# Design review: a minibinder for a Stomatobaculum HAD-IB family phosphatase

The target is a HAD-IB family phosphatase from Stomatobaculum.

Target sequence: MNVYDFDGTIYRGDSSIDFFVYCLKHYPKTILGMPKFAVCCILYKMKKISKKELKETYFRFLTQINDIEGCVQDFWNQHESNIKEWYLEQRDETDVIITASPEFLISVICERLGIQSLIATKVDFSTGQFLSENCHGEEKVKRFRQRFPNAIPAAFYSDSLSDSPMAKLADRAFFISGDKCREWPENET

Starting binder sequence: GRKEALEDRRERADERHEKFVRDVTQIQIDWYKNALKKAEEEGDKDGSGLSVAEKKEKVKKQYPINLVSLAFFIFGIRVFLDAELEDV

Here is the predicted structure of the unmutated complex.
Amino acid sequence: MNVYDFDGTIYRGDSSIDFFVYCLKHYPKTILGMPKFAVCCILYKMKKISKKELKETYFRFLTQINDIEGCVQDFWNQHESNIKEWYLEQRDETDVIITASPEFLISVICERLGIQSLIATKVDFSTGQFLSENCHGEEKVKRFRQRFPNAIPAAFYSDSLSDSPMAKLADRAFFISGDKCREWPENET
Amino acid sequence: GRKEALEDRRERADERHEKFVRDVTQIQIDWYKNALKKAEEEGDKDGSGLSVAEKKEKVKKQYPINLVSLAFFIFGIRVFLDAELEDV
Repeated sequence: MNVYDFDGTIYRGDSSIDFFVYCLKHYPKTILGMPKFAVCCILYKMKKISKKELKETYFRFLTQINDIEGCVQDFWNQHESNIKEWYLEQRDETDVIITASPEFLISVICERLGIQSLIATKVDFSTGQFLSENCHGEEKVKRFRQRFPNAIPAAFYSDSLSDSPMAKLADRAFFISGDKCREWPENET
Repeated sequence: GRKEALEDRRERADERHEKFVRDVTQIQIDWYKNALKKAEEEGDKDGSGLSVAEKKEKVKKQYPINLVSLAFFIFGIRVFLDAELEDV
């Protein structure tokens, strides 16, 4: 099977940021809570809080949205065109999407694309808190092996070297830059 | 090779931040215009006890507060995007 990162790889941009902007448009007063998020960002730069804790403070805006499921559907109605054409041309039902982005958000576009396998960060949209570890780097490999203990990806696609652990697992790995695809850069072997 | 991949990722992050700034700035501009228009449409007869001019003044006072909050959010998203780059 082939395994794909989502944001920047098969989706043009960052879907969690795009989703926040979409939600801000419908609830414009939520912007008034952002000084608190900025304080948390400073604490993160001071190494007082973890990246997971920073992401949780970012997702607290979800608690202000009464119909999150409706928001996600409407979001994808307007943003599904950001799925890259090269992926639509090669997509297959056996594809695996593996992403740090929230499961509640990405599961909807996976369903629309006919992709049955999603490995993502589990975020409780009622609290903004993570229900799993951030699905990033080595955690992606851990989650992949748990879900598919006997499988080796035929190909892996990503736009970020932070996914090198997944790239090493696959038979072939490809680095995505915009719409361009090249062999995964060798890591001083 | 690896240096080129890291530079590409940084450029993509910068592009995402620039788009974000444009999008949220436009949302606040639209809010301001719509809030002023709504004050005119409601007029003095809506039972609030406020004239159109008083309603507009409230909107004009709120807008700078929104822009300050926006500036904090723009800063926070830069930190967020840079944090995604630090793991390579």

Every structure and every shift in binding described here is computed, and none has been measured.

## 1. F20H and L70V

The starting binder is the first reference. Its F20, on helix 1, rests against target I17 and V21, and its L70, on helix 2, against target I31. After F20H and L70V, the binder is predicted to bind more loosely, so neither is kept.

H20 retains both contacts and adds a hydrogen bond to target D18, while V70 hardly reaches I31. Binder R16 also loses its salt bridge to target D159. Either a more polar ring on a hydrophobic patch or the shorter side chain at 70 could be responsible.

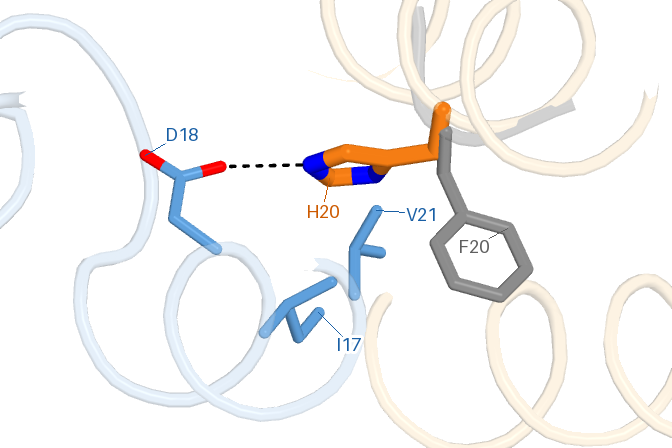
F20H beside target I17, D18 and V21, with the old side chain in gray, the new one in orange and target residues in blue. Dashes in these pictures mark polar contacts in a single prediction; the text goes by what most predictions agree on, which may be fewer bonds.

## 2. E4D, F20V and A83Q

Binder E4 forms a salt bridge with target R182, F20 covers target I17 and V21, and A83 touches target Y44 and makes a backbone hydrogen bond to target K51. Together, these changes are predicted to be neutral for binding, and the reference stands.

D4 has no stable partner and V20 only grazes I17, but Q83 lies against Y44 and K51 and hydrogen-bonds to the lysine. Gains at 83 may offset the losses, or each change may matter little.

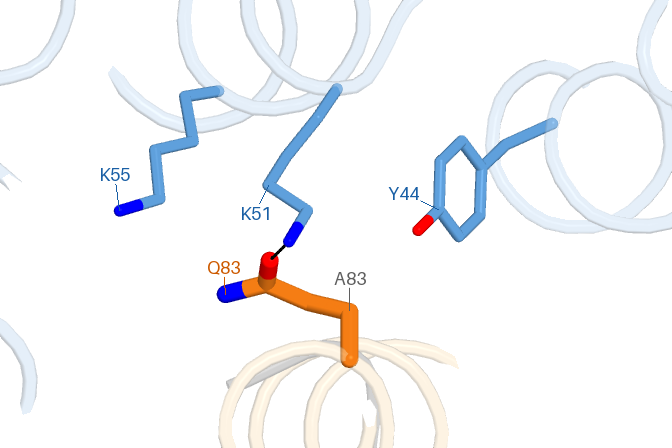
A83Q with target Y44, K51 and K55.

## 3. R2M

Binder R2, at the start of helix 1, leans on target L161. In the prediction, R2M tends to worsen binding, and it is dropped.

Methionine keeps the L161 contact and adds target N187. Further along the helix, binder R12 replaces R9 as a salt-bridge partner of target D159, and binder R16 leaves target G13. The local contacts do not explain the loss, though this wider rearrangement might.

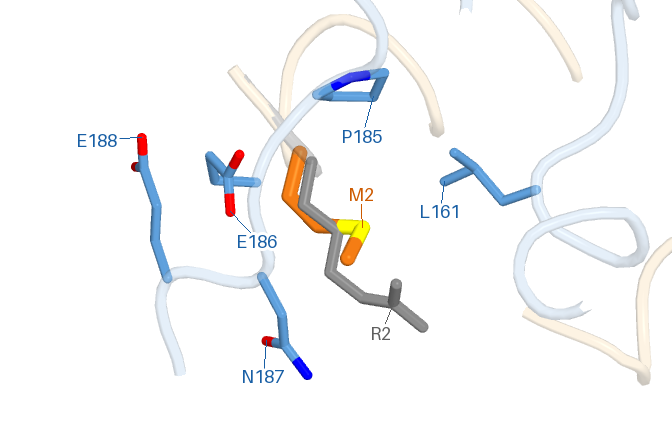
R2M with target L161 and P185 through E188.

## 4. D23M and D87E

Binder D23 only brushes target V21, whereas D87, at the end of helix 2, forms a salt bridge with target K51 and both touches and hydrogen-bonds to target H136. The pair of changes greatly weakens predicted binding and is not kept.

M23 settles against V21, but E87 holds no lasting target contact. Glutamate has the same charge and one more methylene, so the site plausibly depends on the exact reach of aspartate. A contribution from D23M cannot be excluded.

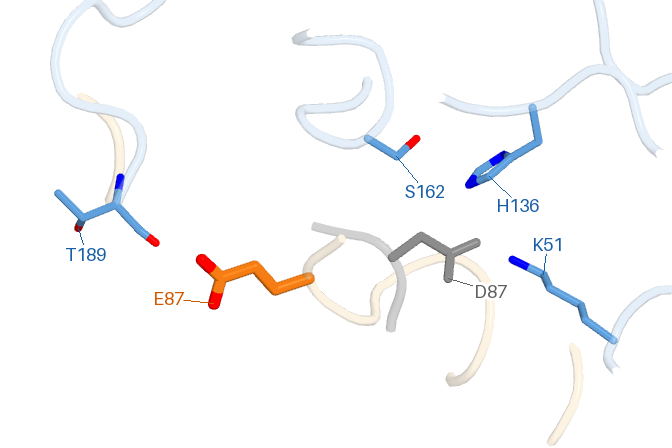
D87E with target K51, H136, S162 and T189.

## 5. I27V and F80L

Binder I27, on helix 1, contacts target L24 and K25, and F80, on helix 2, lies against target K55 and Y58. I27V with F80L appears to improve modelled binding, and this variant becomes the reference.

V27 keeps the same partners. L80 retains Y58 and exchanges K55 for target F37 and L54, and binder R16 gains a salt bridge to target D14. Leucine may fit this hydrophobic cluster better than a flat ring, although neither change is tested alone.

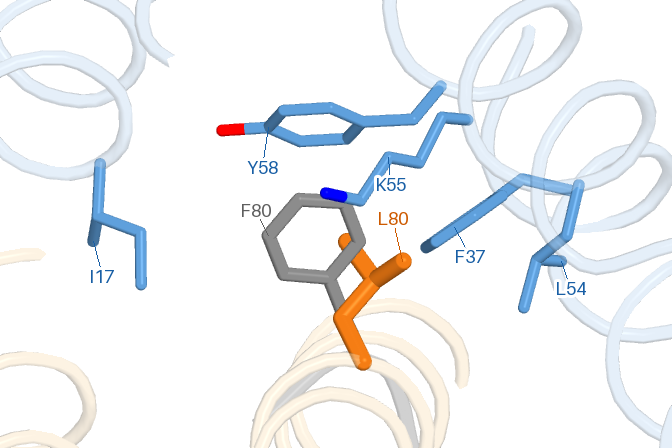
F80L with target I17, F37, L54, K55 and Y58.

## 6. E84I

Binder E84, on helix 2, forms a salt bridge with target K55. The sequence containing E84I is expected to bind far more loosely, so E84 stays.

Isoleucine makes only glancing contact with target K55 and H136, and binder R2 and L6 both leave target L161. The likely cost is a lost charge pair and a hydrophobic group left in polar surroundings.

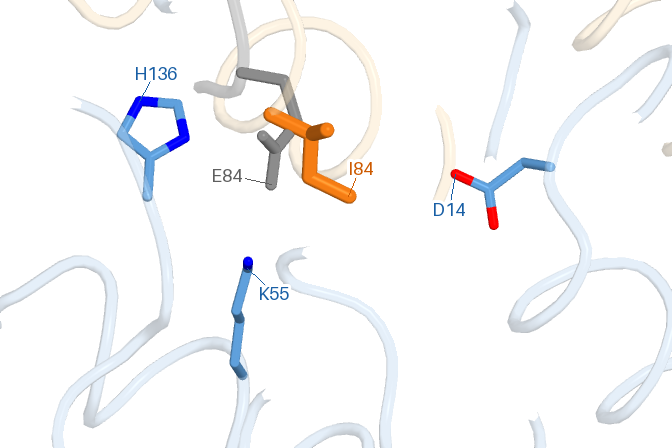
E84I with target D14, K55 and H136.

## 7. D8K and S69G

Binder D8, on helix 1, hydrogen-bonds to target S177, and S69, on helix 2, touches target I31. After D8K and S69G, the binder is predicted to bind more loosely, and the reference is unchanged.

K8 loses the hydrogen bond, and G69 has little contact with target I31 or M34. Reversing the charge near target R182 may be unfavorable, and glycine tends to destabilize helices, so either change could contribute.

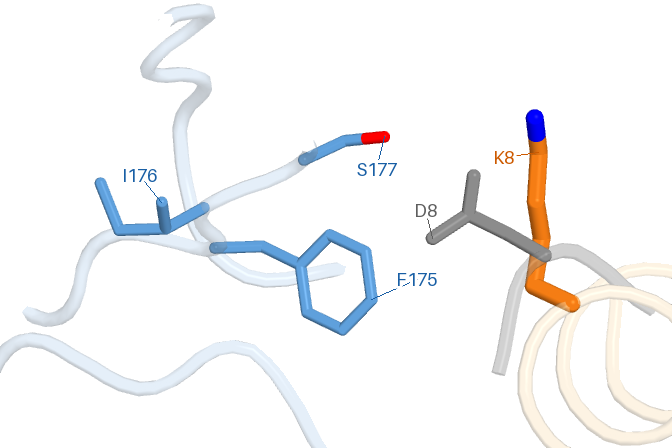
D8K with target F175, I176 and S177.

## 8. L81P

Binder L81, within helix 2, sits against target I17. Applied to this binder, L81P is predicted to be detrimental to binding, and it is set aside.

P81 leaves I17 and only skims target Y44, while binder F72 loses target A38 and binder R16 loses its bridge to target D14. Proline lacks a backbone amide hydrogen, so it probably distorts the helix as well as removing a hydrophobic contact.

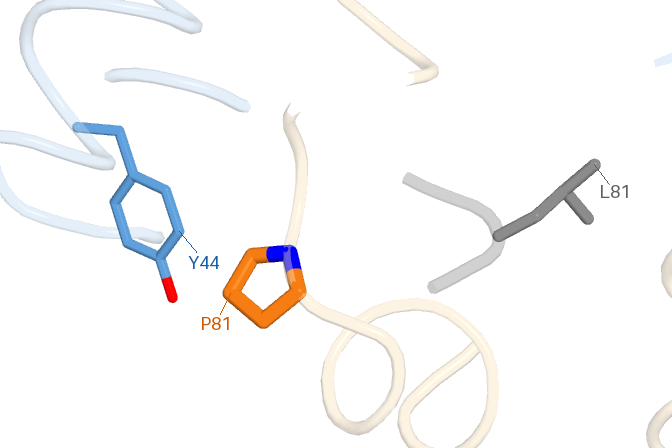
L81P near target Y44, with the old binder overlaid on the new pose.

## 9. V24A

Binder V24, on helix 1, contacts target V21 and L24. Trimming it to alanine tends to improve computed binding, and V24A joins the reference.

A24 scarcely meets L24, and no new contacts appear, so contacts do not explain the gain. Alanine favors helices more than valine does, which is one possible reason.

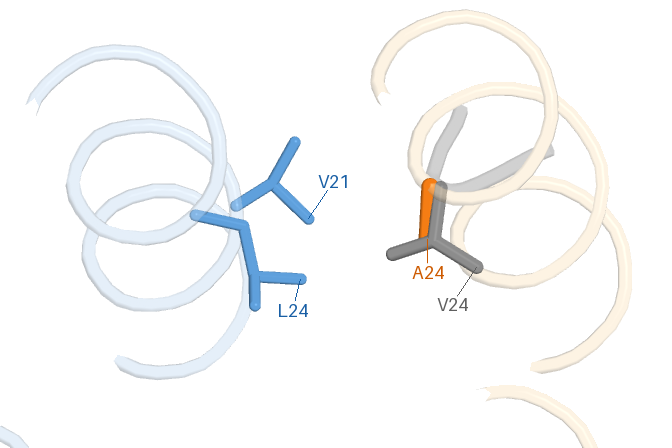
V24A with target V21 and L24.

## 10. A5V and R9K

On helix 1, binder A5 nestles against target L161 and F175, while R9 touches target S160 and forms a salt bridge with target D159. A5V with R9K weakens predicted binding, and both are discarded.

V5 keeps its partners, but K9 loses the bridge and only brushes target S160 and S162. Binder R12 picks up a bridge to D159. Lysine may be a poor substitute for the broad guanidinium group of arginine, though the added bulk at 5 could also matter.

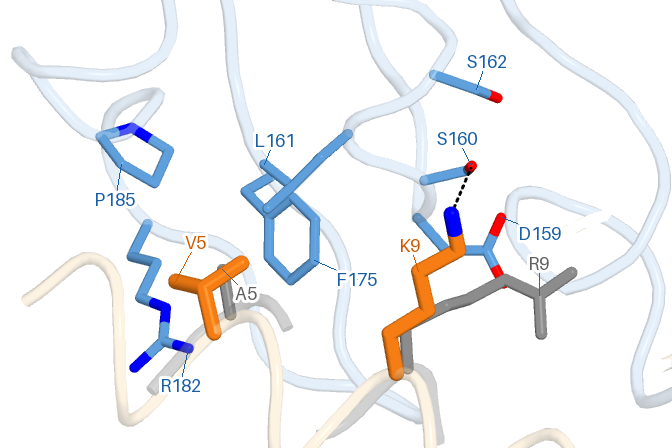
A5V and R9K with target residues including D159, S160, L161, S162 and F175.

## 11. L70E and V88R

In the reference, binder L70 has only slight contact with target I31, and the terminal V88 rests on target L161 and S162. These changes appear to impair modelled binding severely, and neither is carried forward.

E70 remains marginal, and R88 gives up L161. Binder L6 also loses L161, and binder R9 loses its bridge to target D159. V88 may help hold both ends of the binder around L161, but the new charge near hydrophobic I31 could share the blame.

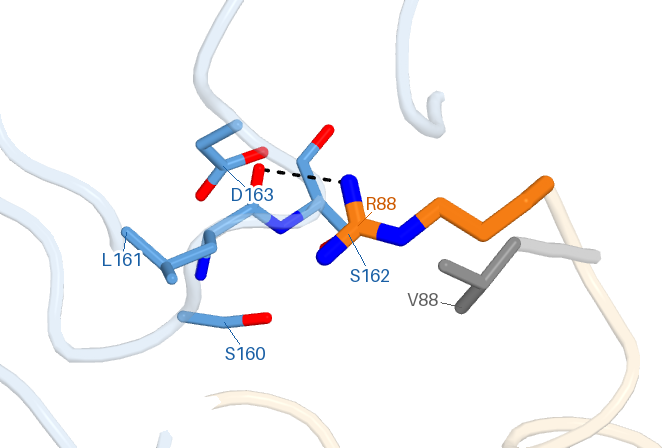
V88R with target S160 through D163, the old binder superimposed on the new pose.

## 12. R2F, F73N and A83E

Binder R2 touches target L161, F73 spans target F20, I31, M34 and F37, and A83 meets target Y44 and K51. The sequence containing all three changes is expected to bind more loosely, so the reference holds.

F2 adds contacts with target E186 through E188, N73 keeps only target F20 and M34, and E83 trades the backbone hydrogen bond to K51 for a hydrogen bond to Y44. A polar amide in a hydrophobic patch is a plausible cost, as is losing R2, whose replacement is also unfavorable in variant 3.

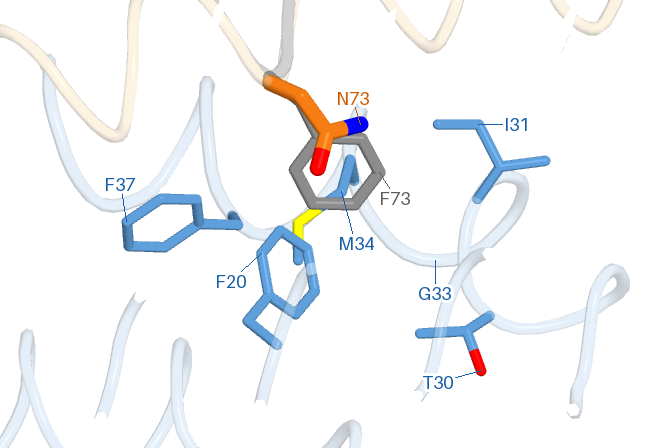
F73N with target residues including F20, I31, M34 and F37.

## 13. R12E, F73A and I77M

Binder R12 hardly reaches target S177. On helix 2, F73 covers target F20, I31, M34 and F37, and I77 touches target I17 and Y58. After R12E, F73A and I77M, the binder is predicted to bind tighter, and all three enter the reference.

A73 keeps only M34, while M77 retains both partners and reaches target F20. E12 makes only faint contacts, but binder D8 gains a salt bridge to target R182. Flexible methionine may fill some of the space the ring vacates, although no single change can be credited.

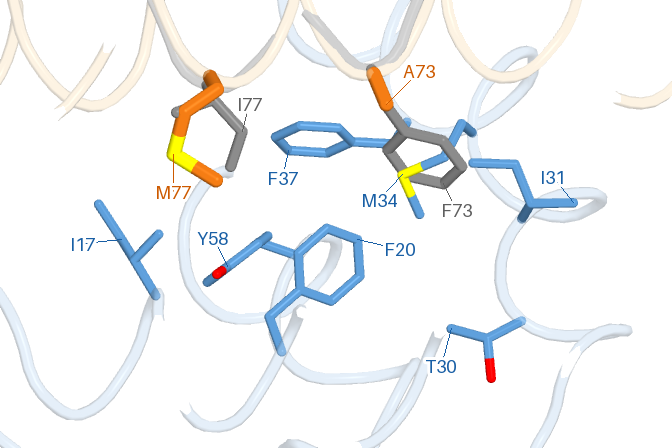
F73A and I77M with target residues including I17, F20, M34, F37 and Y58.

## 14. F20Q

Binder F20 now lies against target I17, V21 and the target's own F20. F20Q is predicted to be detrimental to binding, and the phenylalanine stays.

Q20 holds only I17, and the salt bridges from binder R16 to target D14 and from binder K19 to target D18 disappear. Nonpolar character seems to matter here: histidine also occurs in a variant predicted to be weaker and valine in a neutral one, though both come with other changes.

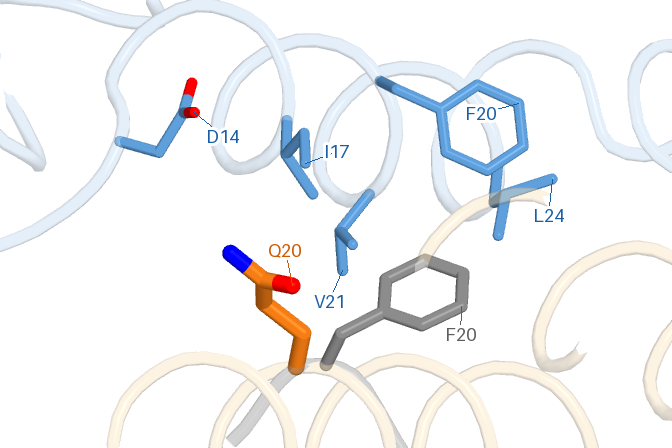
Binder F20Q with target D14, I17, F20, V21 and L24.

## 15. S69I, L81T and E86W

Along helix 2, binder S69 touches target I31 and P35, L81 rests on target I17, and E86 hydrogen-bonds to target Y44. This combination tends to worsen computed binding and is not adopted.

I69 keeps the same partners, but binder N66 and L70 lose I31. T81 retains little contact with I17, and W86 loses the hydrogen bond and merely grazes target K51. Crowding at 69 or the lost interactions at 81 and 86 could each account for the result.

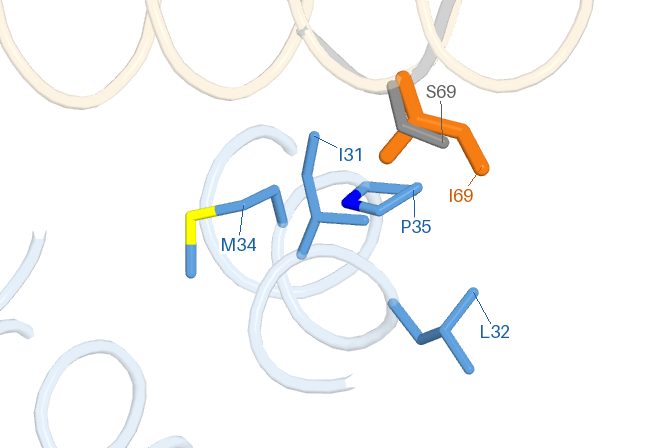
S69I with target I31, L32, M34 and P35.

## The final design and what the target wants

The best design is variant 13, which carries R12E, V24A, I27V, F73A, I77M and F80L. It is predicted to bind far better than the start, and its interface is modelled with confidence.

Final binder sequence: GRKEALEDRREEADERHEKFVRDATQVQIDWYKNALKKAEEEGDKDGSGLSVAEKKEKVKKQYPINLVSLAFAIFGMRVLLDAELEDV

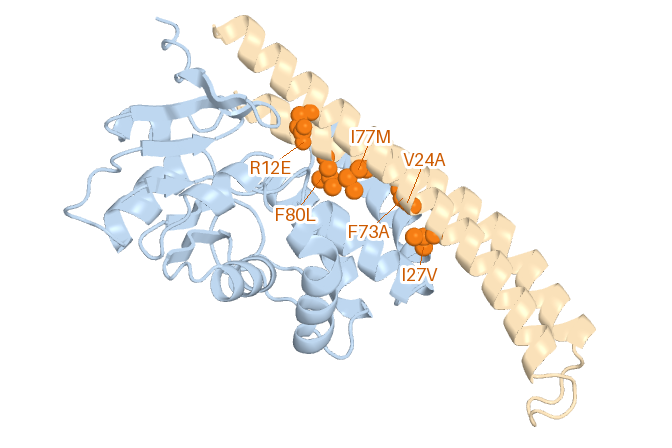
The whole final complex, with the target in pale blue, the binder in pale orange and side chains that differ from the start as orange spheres.

The predictions favor nonpolar side chains against the target's helices: binder F20, M77 and L81 around target I17, and binder L80 among target F37, L54 and Y58. Binder F72, F75 and V79 extend this surface but are untested. Larger is not always better. Alanine is preferred to valine at 24, and smaller residues at 27, 73 and 80 occur in favorable combinations.

Around that core, the predictions favor keeping specific polar pairs: binder D8 with target S177 and R182, binder R9 and R16 with target D159, and binder D87 with target K51. Binder A5, L6 and V88 supply nonpolar cover for target L161. Support for these comes from contacts and combined changes, whereas single changes support keeping binder R2 and E84. In the final model, however, E84 sits near the like-charged target D14 and no longer bridges to K55, so its role is uncertain.

The predictions argue most directly against isoleucine at binder position 84, proline at 81, a polar residue at 20 and methionine at 2. Less directly, they discourage new charges at 70 and 88, and even the conservative changes R9K and D87E, each of which loses its modelled salt bridge.